Biochemist: Which surface of the target, ribosomal protein L21 from Rickettsia, does this nanobody cover?

The target sequence is MFAVVKCGSKDYKVSAGDVIDVEKLDRTVGSVIKLDQVLLRSSGKKLEIGYPAVKGLVVEASIVEHFKDRKILVFKKKRRKNYRRKNGHRQNLTKIKIIKI

The starting nanobody is QVQLQESGGGTVQPGGSLKLSCSAAPEISSGIYFMGWFRQAPGQEREFVAGIFWASGSAYYADSVKGRFTISRDNAMNAVYLQMNSVKAEDTAVYYCAAGLRGETYYSFDDFKYWGQGTQVTVSS

The two are predicted to dock like this:
């Protein structure tokens, strides 16, 4: 059983108990949030889907932490020499735990 | 008038492979948001197998087929395909293609308005 939710600019396939990293949410650690952009929910034989989302469905999640991620840079092998300089941009992320789908 | 046309059904041995195709008629193809495969065995309810969001190409599978079946799309042909590998006796069913259009909300697959007529897949030992 899983759901697909849009959070920020991305879609996430989730099941209850999953821990995922999403684009930063302005919510307090420990709070429970409702993700209401549910694109799809599959419960074995049943499928719910809508455009742009299925009305009346929400996914509940708790805020676990806020942190900054590191982008992975792709090297060109032959002339990239100073790569170990600090990356110029890190993405702000929020770790959430899926409570209920 | 046929809006979705399935093909590729037939008899296959357990452990074998089969590829199903579904093409959308031009009159609905510009509105497609989601296309999917569903199946119904005798005496059973119709169940979701695999689906794909048209714009993103993101694909999703029922647990019973995950890792064995692959859905793909061809935007130029307005078609989706279901590659069935490692088939089992329980995969025997009539397979239906269905499409969901932009601007519609579905609460279950029974609400989909566009279905193919179905193609029989028989896994025979």
């Amino acid at each position: 059983m899983f759901a697909v939710v849009k959070c920020g600019s991305k879609d996430y396939k989730v099941s209850a108990g999953d821990v995922i990293d999403v684009e930063k949410l302005d919510r307090t650690v420990g709070s429970v949030i409702k993700l209401d952009q549910v694109l799809l929910r599959s419960s074995g034989k049943k499928l719910e889907i809508g455009y742009p989302a299925v009305k009346g469905l929400v996914v509940e999640a708790s805020i676990v932490e806020h942190f900054k991620d590191r982008k992975i840079l792709v090297f060109k092998k032959k002339r990239r020499k100073n790569y170990r300089r600090k990356n110029g941009h890190r993405q702000n992320l929020t770790k959430i735990k899926i409570i209920k789908i | 008038q046929v809006q979705l046309q399935e093909s590729g059904g037939g008899t296959v041995q357990p452990g074998g492979s089969l590829k199903l195709s579904c093409s959308a008629a031009p009159e609905i193809s510009s509105g497609i948001y989601f296309m999917g495969w569903f199946r119904q065995a005798p005496g059973q309810e119709r169940e979701f197998v695999a689906g794909i969001f048209w714009a993103s190409g993101s694909a999703y599978y029922a647990d019973s087929v995950k890792g064995r079946f692959t859905i793909s799309r061809d935007n130029a042909m307005n078609a989706v395909y279901l590659q069935m590998n490692s088939v089992k006796a329980e995969d025997t069913a009539v397979y239906y293609c269905a499409a969901g259009l932009r601007g519609e909300t579905y609460y279950s697959f029974d609400d989909f308005k566009y279905w193919g007529q179905g193609t029989q897949v028989t896994v025979s030992s």

Structural biologist: Mainly the target's strand from L47 to Y51 and its flanking loops, plus neighbouring strands carrying L39, L40, F2, V4 and K13. Numbering is sequential along each chain, not an antibody scheme. Every structure and binding effect here is a computer model's judgment, not a measurement.

Biochemist: What happens with L to Y at position 101, G to D at position 103 and Y to M at position 106, all in the nanobody's CDR3?

Structural biologist: Computed binding goes down sharply. Originally, Y106 lies against the target's I49 and pairs backbones with it, G103 grazes Y51, and L101 makes no steady contact. The candidate cannot be placed reliably, so no single change can be blamed.

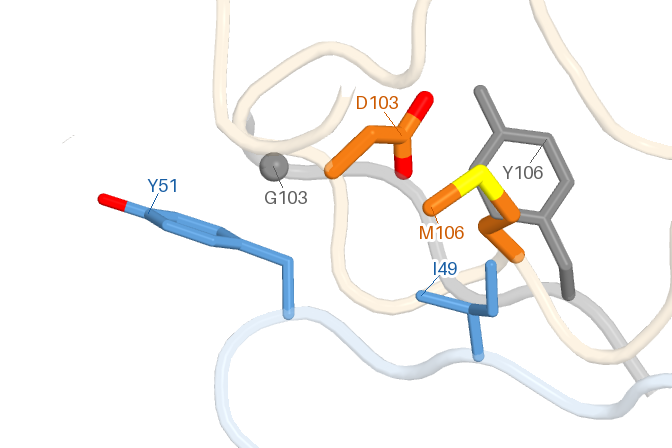
The changes at positions 106 and 103 near target I49 and Y51, with old side chains gray, new ones orange and target residues blue. Here and below, any dashes link polar atoms that lie close in one sampled model; the discussion ignores those that don't recur across predictions.

Biochemist: And Y to R at position 106 alone?

Structural biologist: That scores below the parent sequence. Arginine hydrogen bonds to the target's K55 backbone but gives up both the packing and the pairing with I49. The nanobody's E104 also loses its backbone bond to Y51, suggesting that CDR3 loosens along the strand.

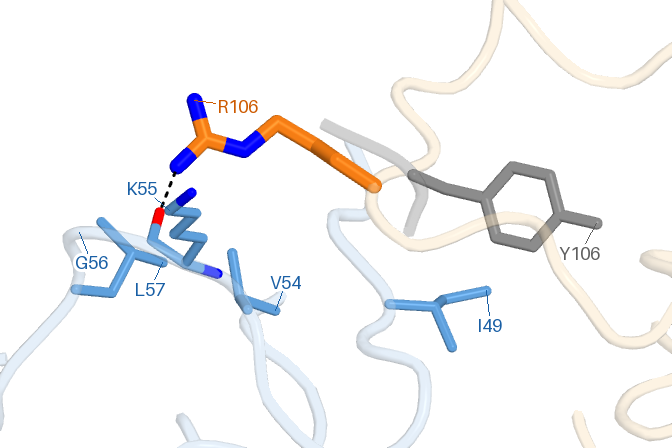
Y to R at position 106, with target I49, V54 and K55.

Biochemist: What about F to Y at position 34, F to Q at position 53 and Y to F at position 106?

Structural biologist: Predicted affinity decreases greatly, and the binding mode becomes uncertain. F34 in CDR1 and F53 in CDR2 normally cover the target's L39, L40, L47 and I49 between them. Polar groups may suit that greasy patch poorly, though position 106 changes too.

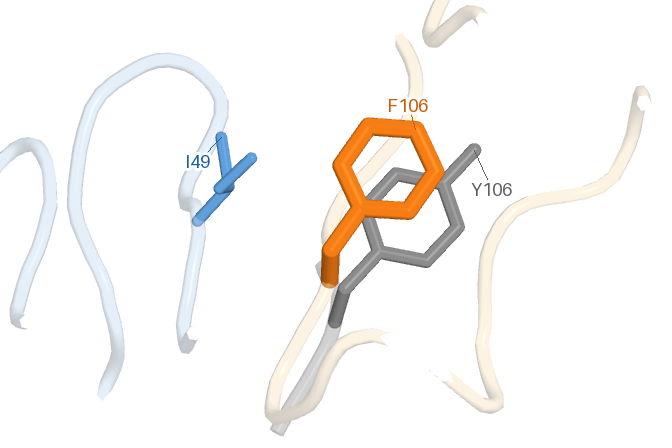
Y to F at position 106, beside target I49.

Biochemist: Suppose we take F to W at position 34, R to K at position 102 and Y to H at position 107.

Structural biologist: Computed binding holds about level. W34 retains the target's L47 and I49 but not L40, and K102 leans on Y51 as arginine did. H107 trades contact with V54 for a hydrogen bond to E48. The parent sequence stays.

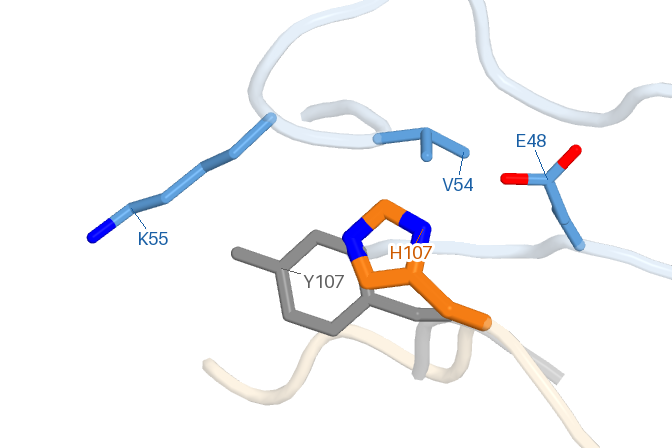
Y to H at position 107, with target E48, V54 and K55.

Biochemist: How does F to H at position 109 fare?

Structural biologist: Predicted affinity increases, making this the parent sequence. Phenylalanine simply rested against the target's K45 and K46. Histidine keeps K46 and hydrogen bonds to the L47 backbone through both main chain and side chain, probably fastening that end of the strand. The nanobody's R102 also gains a hydrogen bond to Y51, while F53 leaves L39.

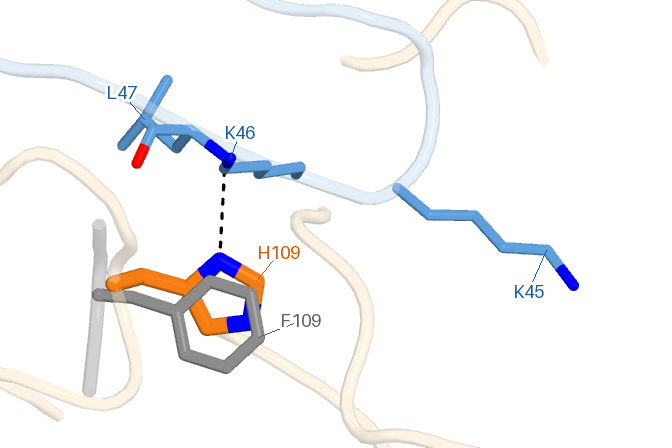
F to H at position 109, with target K45, K46 and L47.

Biochemist: Next door, what does S to D at position 108 do?

Structural biologist: The predicted effect is neutral, so serine stays. It only brushes the target's K46 and L47, whereas aspartate settles against K46. The charges are complementary, but no salt bridge appears.

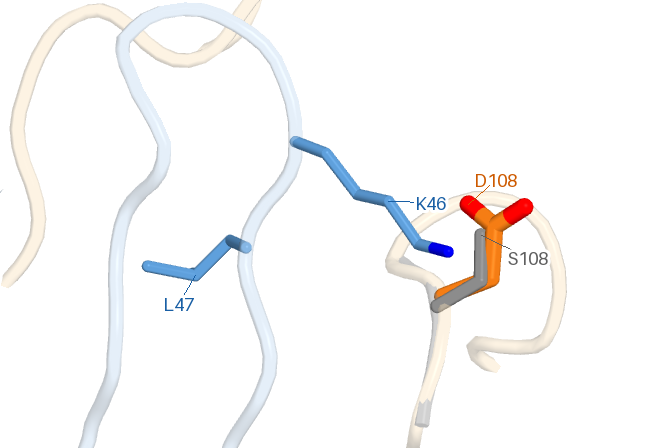
S to D at position 108, near target K46 and L47.

Biochemist: And Y to R at position 60, R to K at position 102 and Y to F at position 107?

Structural biologist: This candidate scores far below the parent sequence, with no trustworthy placement. Y60 in CDR2 had covered the target's F2, V4 and K13, while R102 bonded to Y51 and Y107 to the K55 backbone. Arginine near K13 could be repelled, but that change is not isolated.

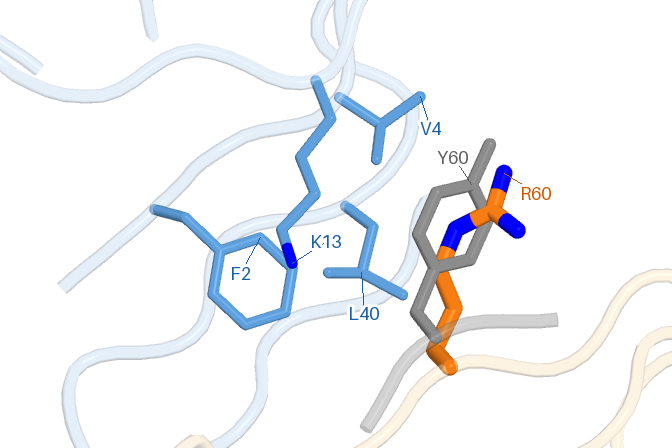
Y to R at position 60, with target F2, V4 and K13.

Biochemist: What comes of Y to P at position 106?

Structural biologist: The predicted effect is strongly negative. Proline hardly reaches the target's I49, and the backbone pairing disappears, plausibly because proline has no amide hydrogen to donate. Hydrogen bonds from the nanobody's F48 to K45 and R102 to Y51 go too.

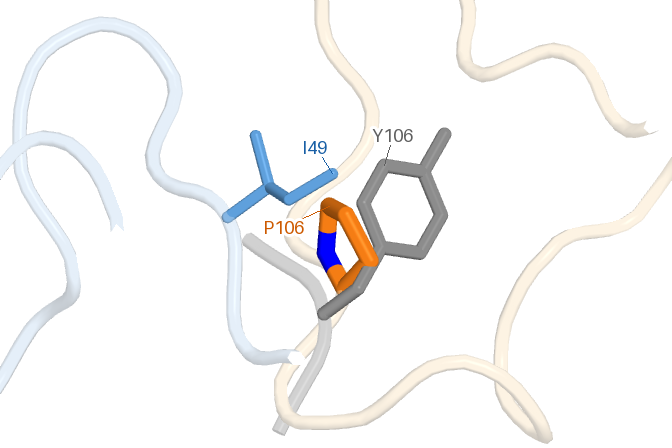
Y to P at position 106, beside target I49.

Biochemist: How about H to Y at position 109?

Structural biologist: Computed binding goes down. Tyrosine merely skims the target's L47, losing histidine's bonds there and its contact with K46, and the nanobody's R102 stops bonding to Y51. The larger ring seemingly cannot adopt histidine's geometry.

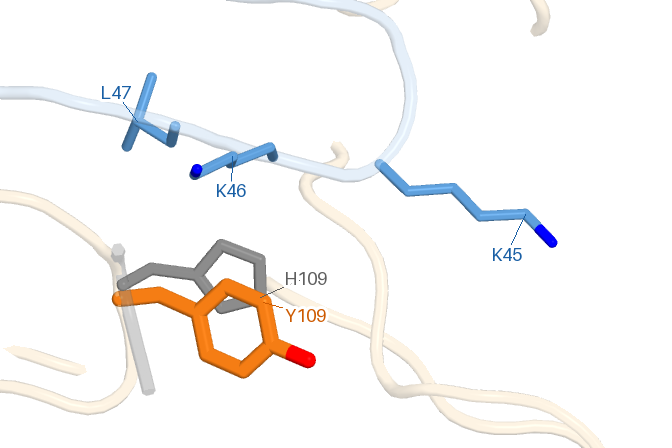
H to Y at position 109, with target K45, K46 and L47.

Biochemist: In CDR1, what about Y to K at position 33?

Structural biologist: Predicted affinity decreases steeply, and the model finds no convincing complex. Y33 spans the target's I49, G50 and Y51 and hydrogen bonds to the G50 backbone. A flexible, charged lysine presumably cannot replace a flat ring over that exposed main chain.

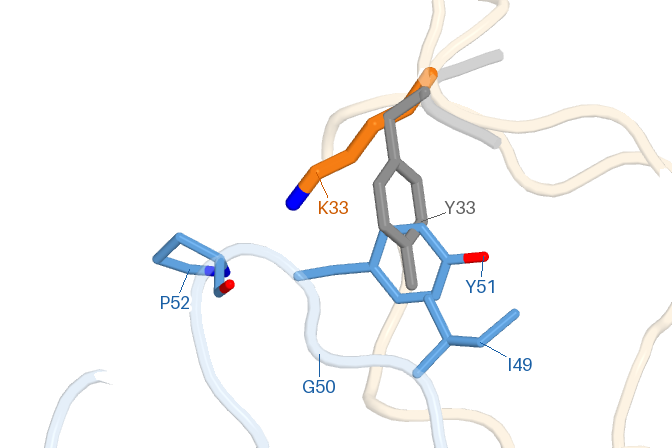
Y to K at position 33, with target I49, G50 and Y51.

Biochemist: What if F to W at position 34, R to K at position 102 and S to D at position 108 come together?

Structural biologist: The candidate scores on a par with the parent sequence, which we keep. W34 again misses the target's L40, K102 touches Y51 without arginine's hydrogen bond, and D108 meets K46. The nanobody's F53 regains L39 while F48 loses its bond to K45, so gains and losses may cancel.

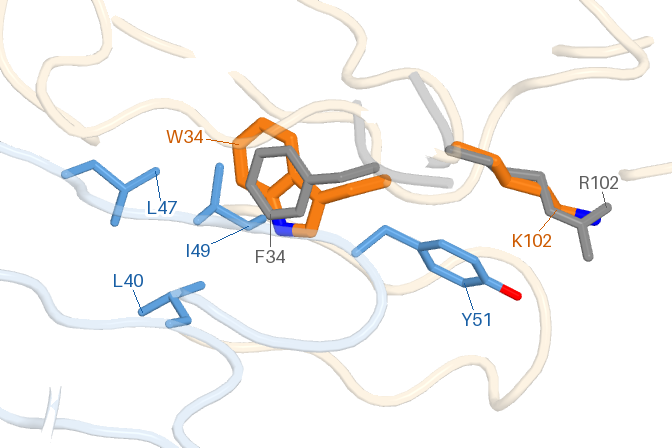
The changes at positions 34 and 102, with target L40, L47, I49 and Y51.

Biochemist: And L to Y at position 101, Y to P at position 106 and F to Y at position 112?

Structural biologist: Computed binding goes down a long way, leaving no dependable pose. L101 had only grazed the target's Y51, while Y106 and F112 both contacted I49. Proline alone was already very costly, so this says little about the other changes.

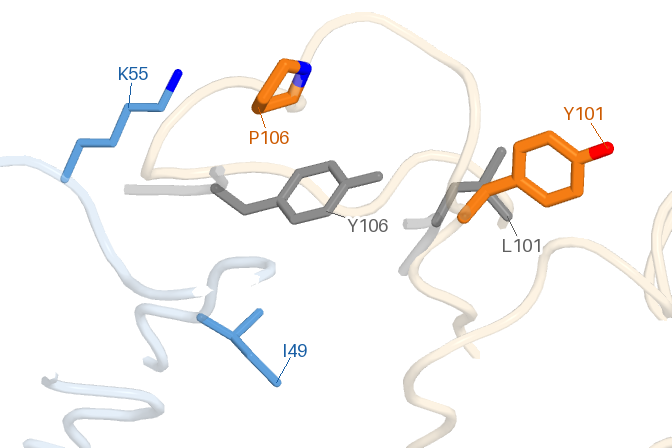
The changes at positions 106 and 101, overlaid on the parent sequence's pose, with target I49 and K55.

Biochemist: What about F to W at position 34, G to V at position 100 and Y to H at position 107?

Structural biologist: The predicted effect is strongly positive, and this becomes the parent sequence. Glycine made no lasting contact, but V100 in CDR3 sits against the target's I49, which the nanobody's Y106 side chain now leaves. W34 covers L40, L47 and I49, H107 swaps K55 for a hydrogen bond to E48, and F53 recovers L39. Valine may fill a hydrophobic gap, since the other changes appeared in neutral candidates, but it is never tested alone.

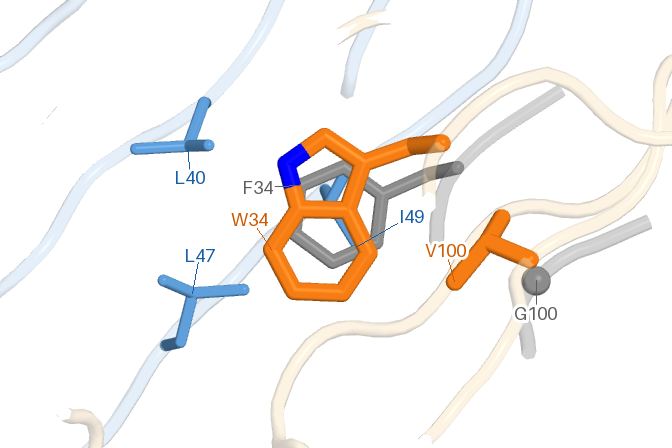
The changes at positions 34 and 100, with target L40, L47 and I49.

Biochemist: From there, how do F to M at position 53, T to I at position 105 and Y to V at position 106 fare?

Structural biologist: They score far below the parent sequence. M53 holds the target's L40 but not L39, I105 shifts from G50 and V54 to V54 and K55, and V106 keeps the I49 backbone bond. The nanobody's W34 loses L40, and H109 loses K46 and its main-chain pairing with L47. The damage looks distributed, with no identifiable culprit.

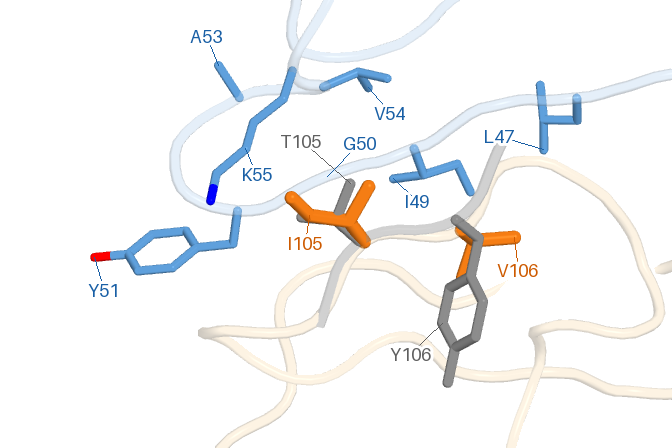
The changes at positions 105 and 106, with target I49, G50, V54 and K55.

Biochemist: And S to A at position 58, in CDR2?

Structural biologist: Predicted affinity is essentially unchanged. Neither residue steadily touches the target, and serine stays.

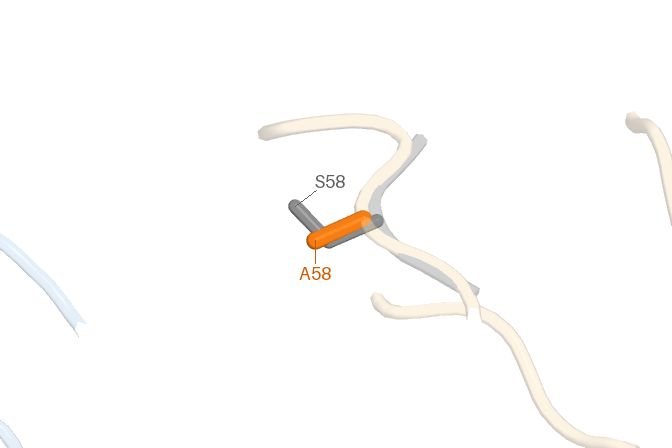
S to A at position 58, with no target residue close enough to draw.

Biochemist: What does H to Y at position 109 do in this background?

Structural biologist: The predicted effect is negative. Tyrosine now contacts the target's K45, K46 and L47 and bonds to the K45 backbone, but histidine's bonds to L47 vanish, as does framework F38's contact there. Bonding to L47 apparently matters more than broader contact.

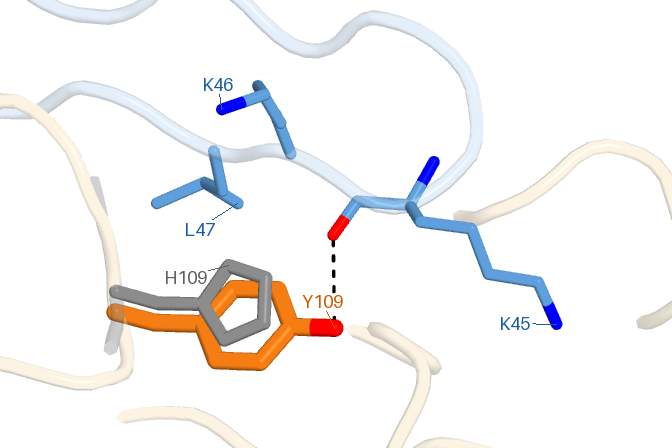
H to Y at position 109, beside target K45, K46 and L47.

Biochemist: Which design comes out best overall?

Structural biologist: The one carrying W34, V100, H107 and H109. It scores far above the start, with a confidently predicted interface.

Its sequence is QVQLQESGGGTVQPGGSLKLSCSAAPEISSGIYWMGWFRQAPGQEREFVAGIFWASGSAYYADSVKGRFTISRDNAMNAVYLQMNSVKAEDTAVYYCAAVLRGETYHSHDDFKYWGQGTQVTVSS

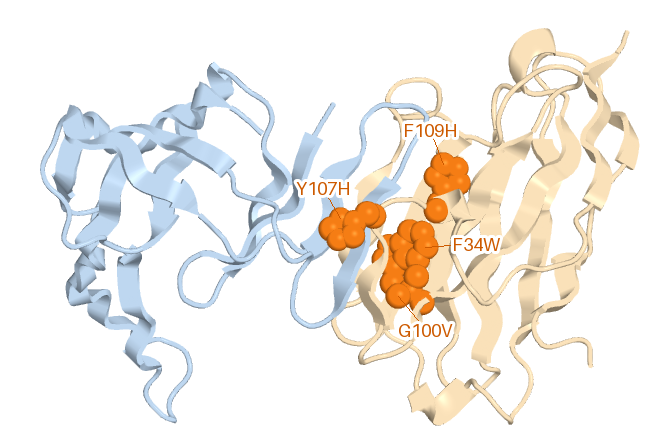
The final complex, with the target pale blue, the nanobody pale orange and changed side chains as orange spheres.

Biochemist: So what does this target want from a binder?

Structural biologist: The predictions favor backbone pairing along its strand, with nanobody E104 meeting Y51, Y106 meeting I49 and H109 meeting L47. They favor tyrosine at position 33 over G50, and compact, hydrogen-bonding histidine at position 109. The best design also covers the target's L39, L40, L47 and I49 with hydrophobic W34, F53, V100 and F112, sets Y60 against F2 and V4, and bonds H107 to E48, though none of those is tested singly. Positions 58 and 108 tolerate the small changes tried. The predictions argue against lysine at position 33, proline or arginine at position 106, and the larger tyrosine or phenylalanine at position 109.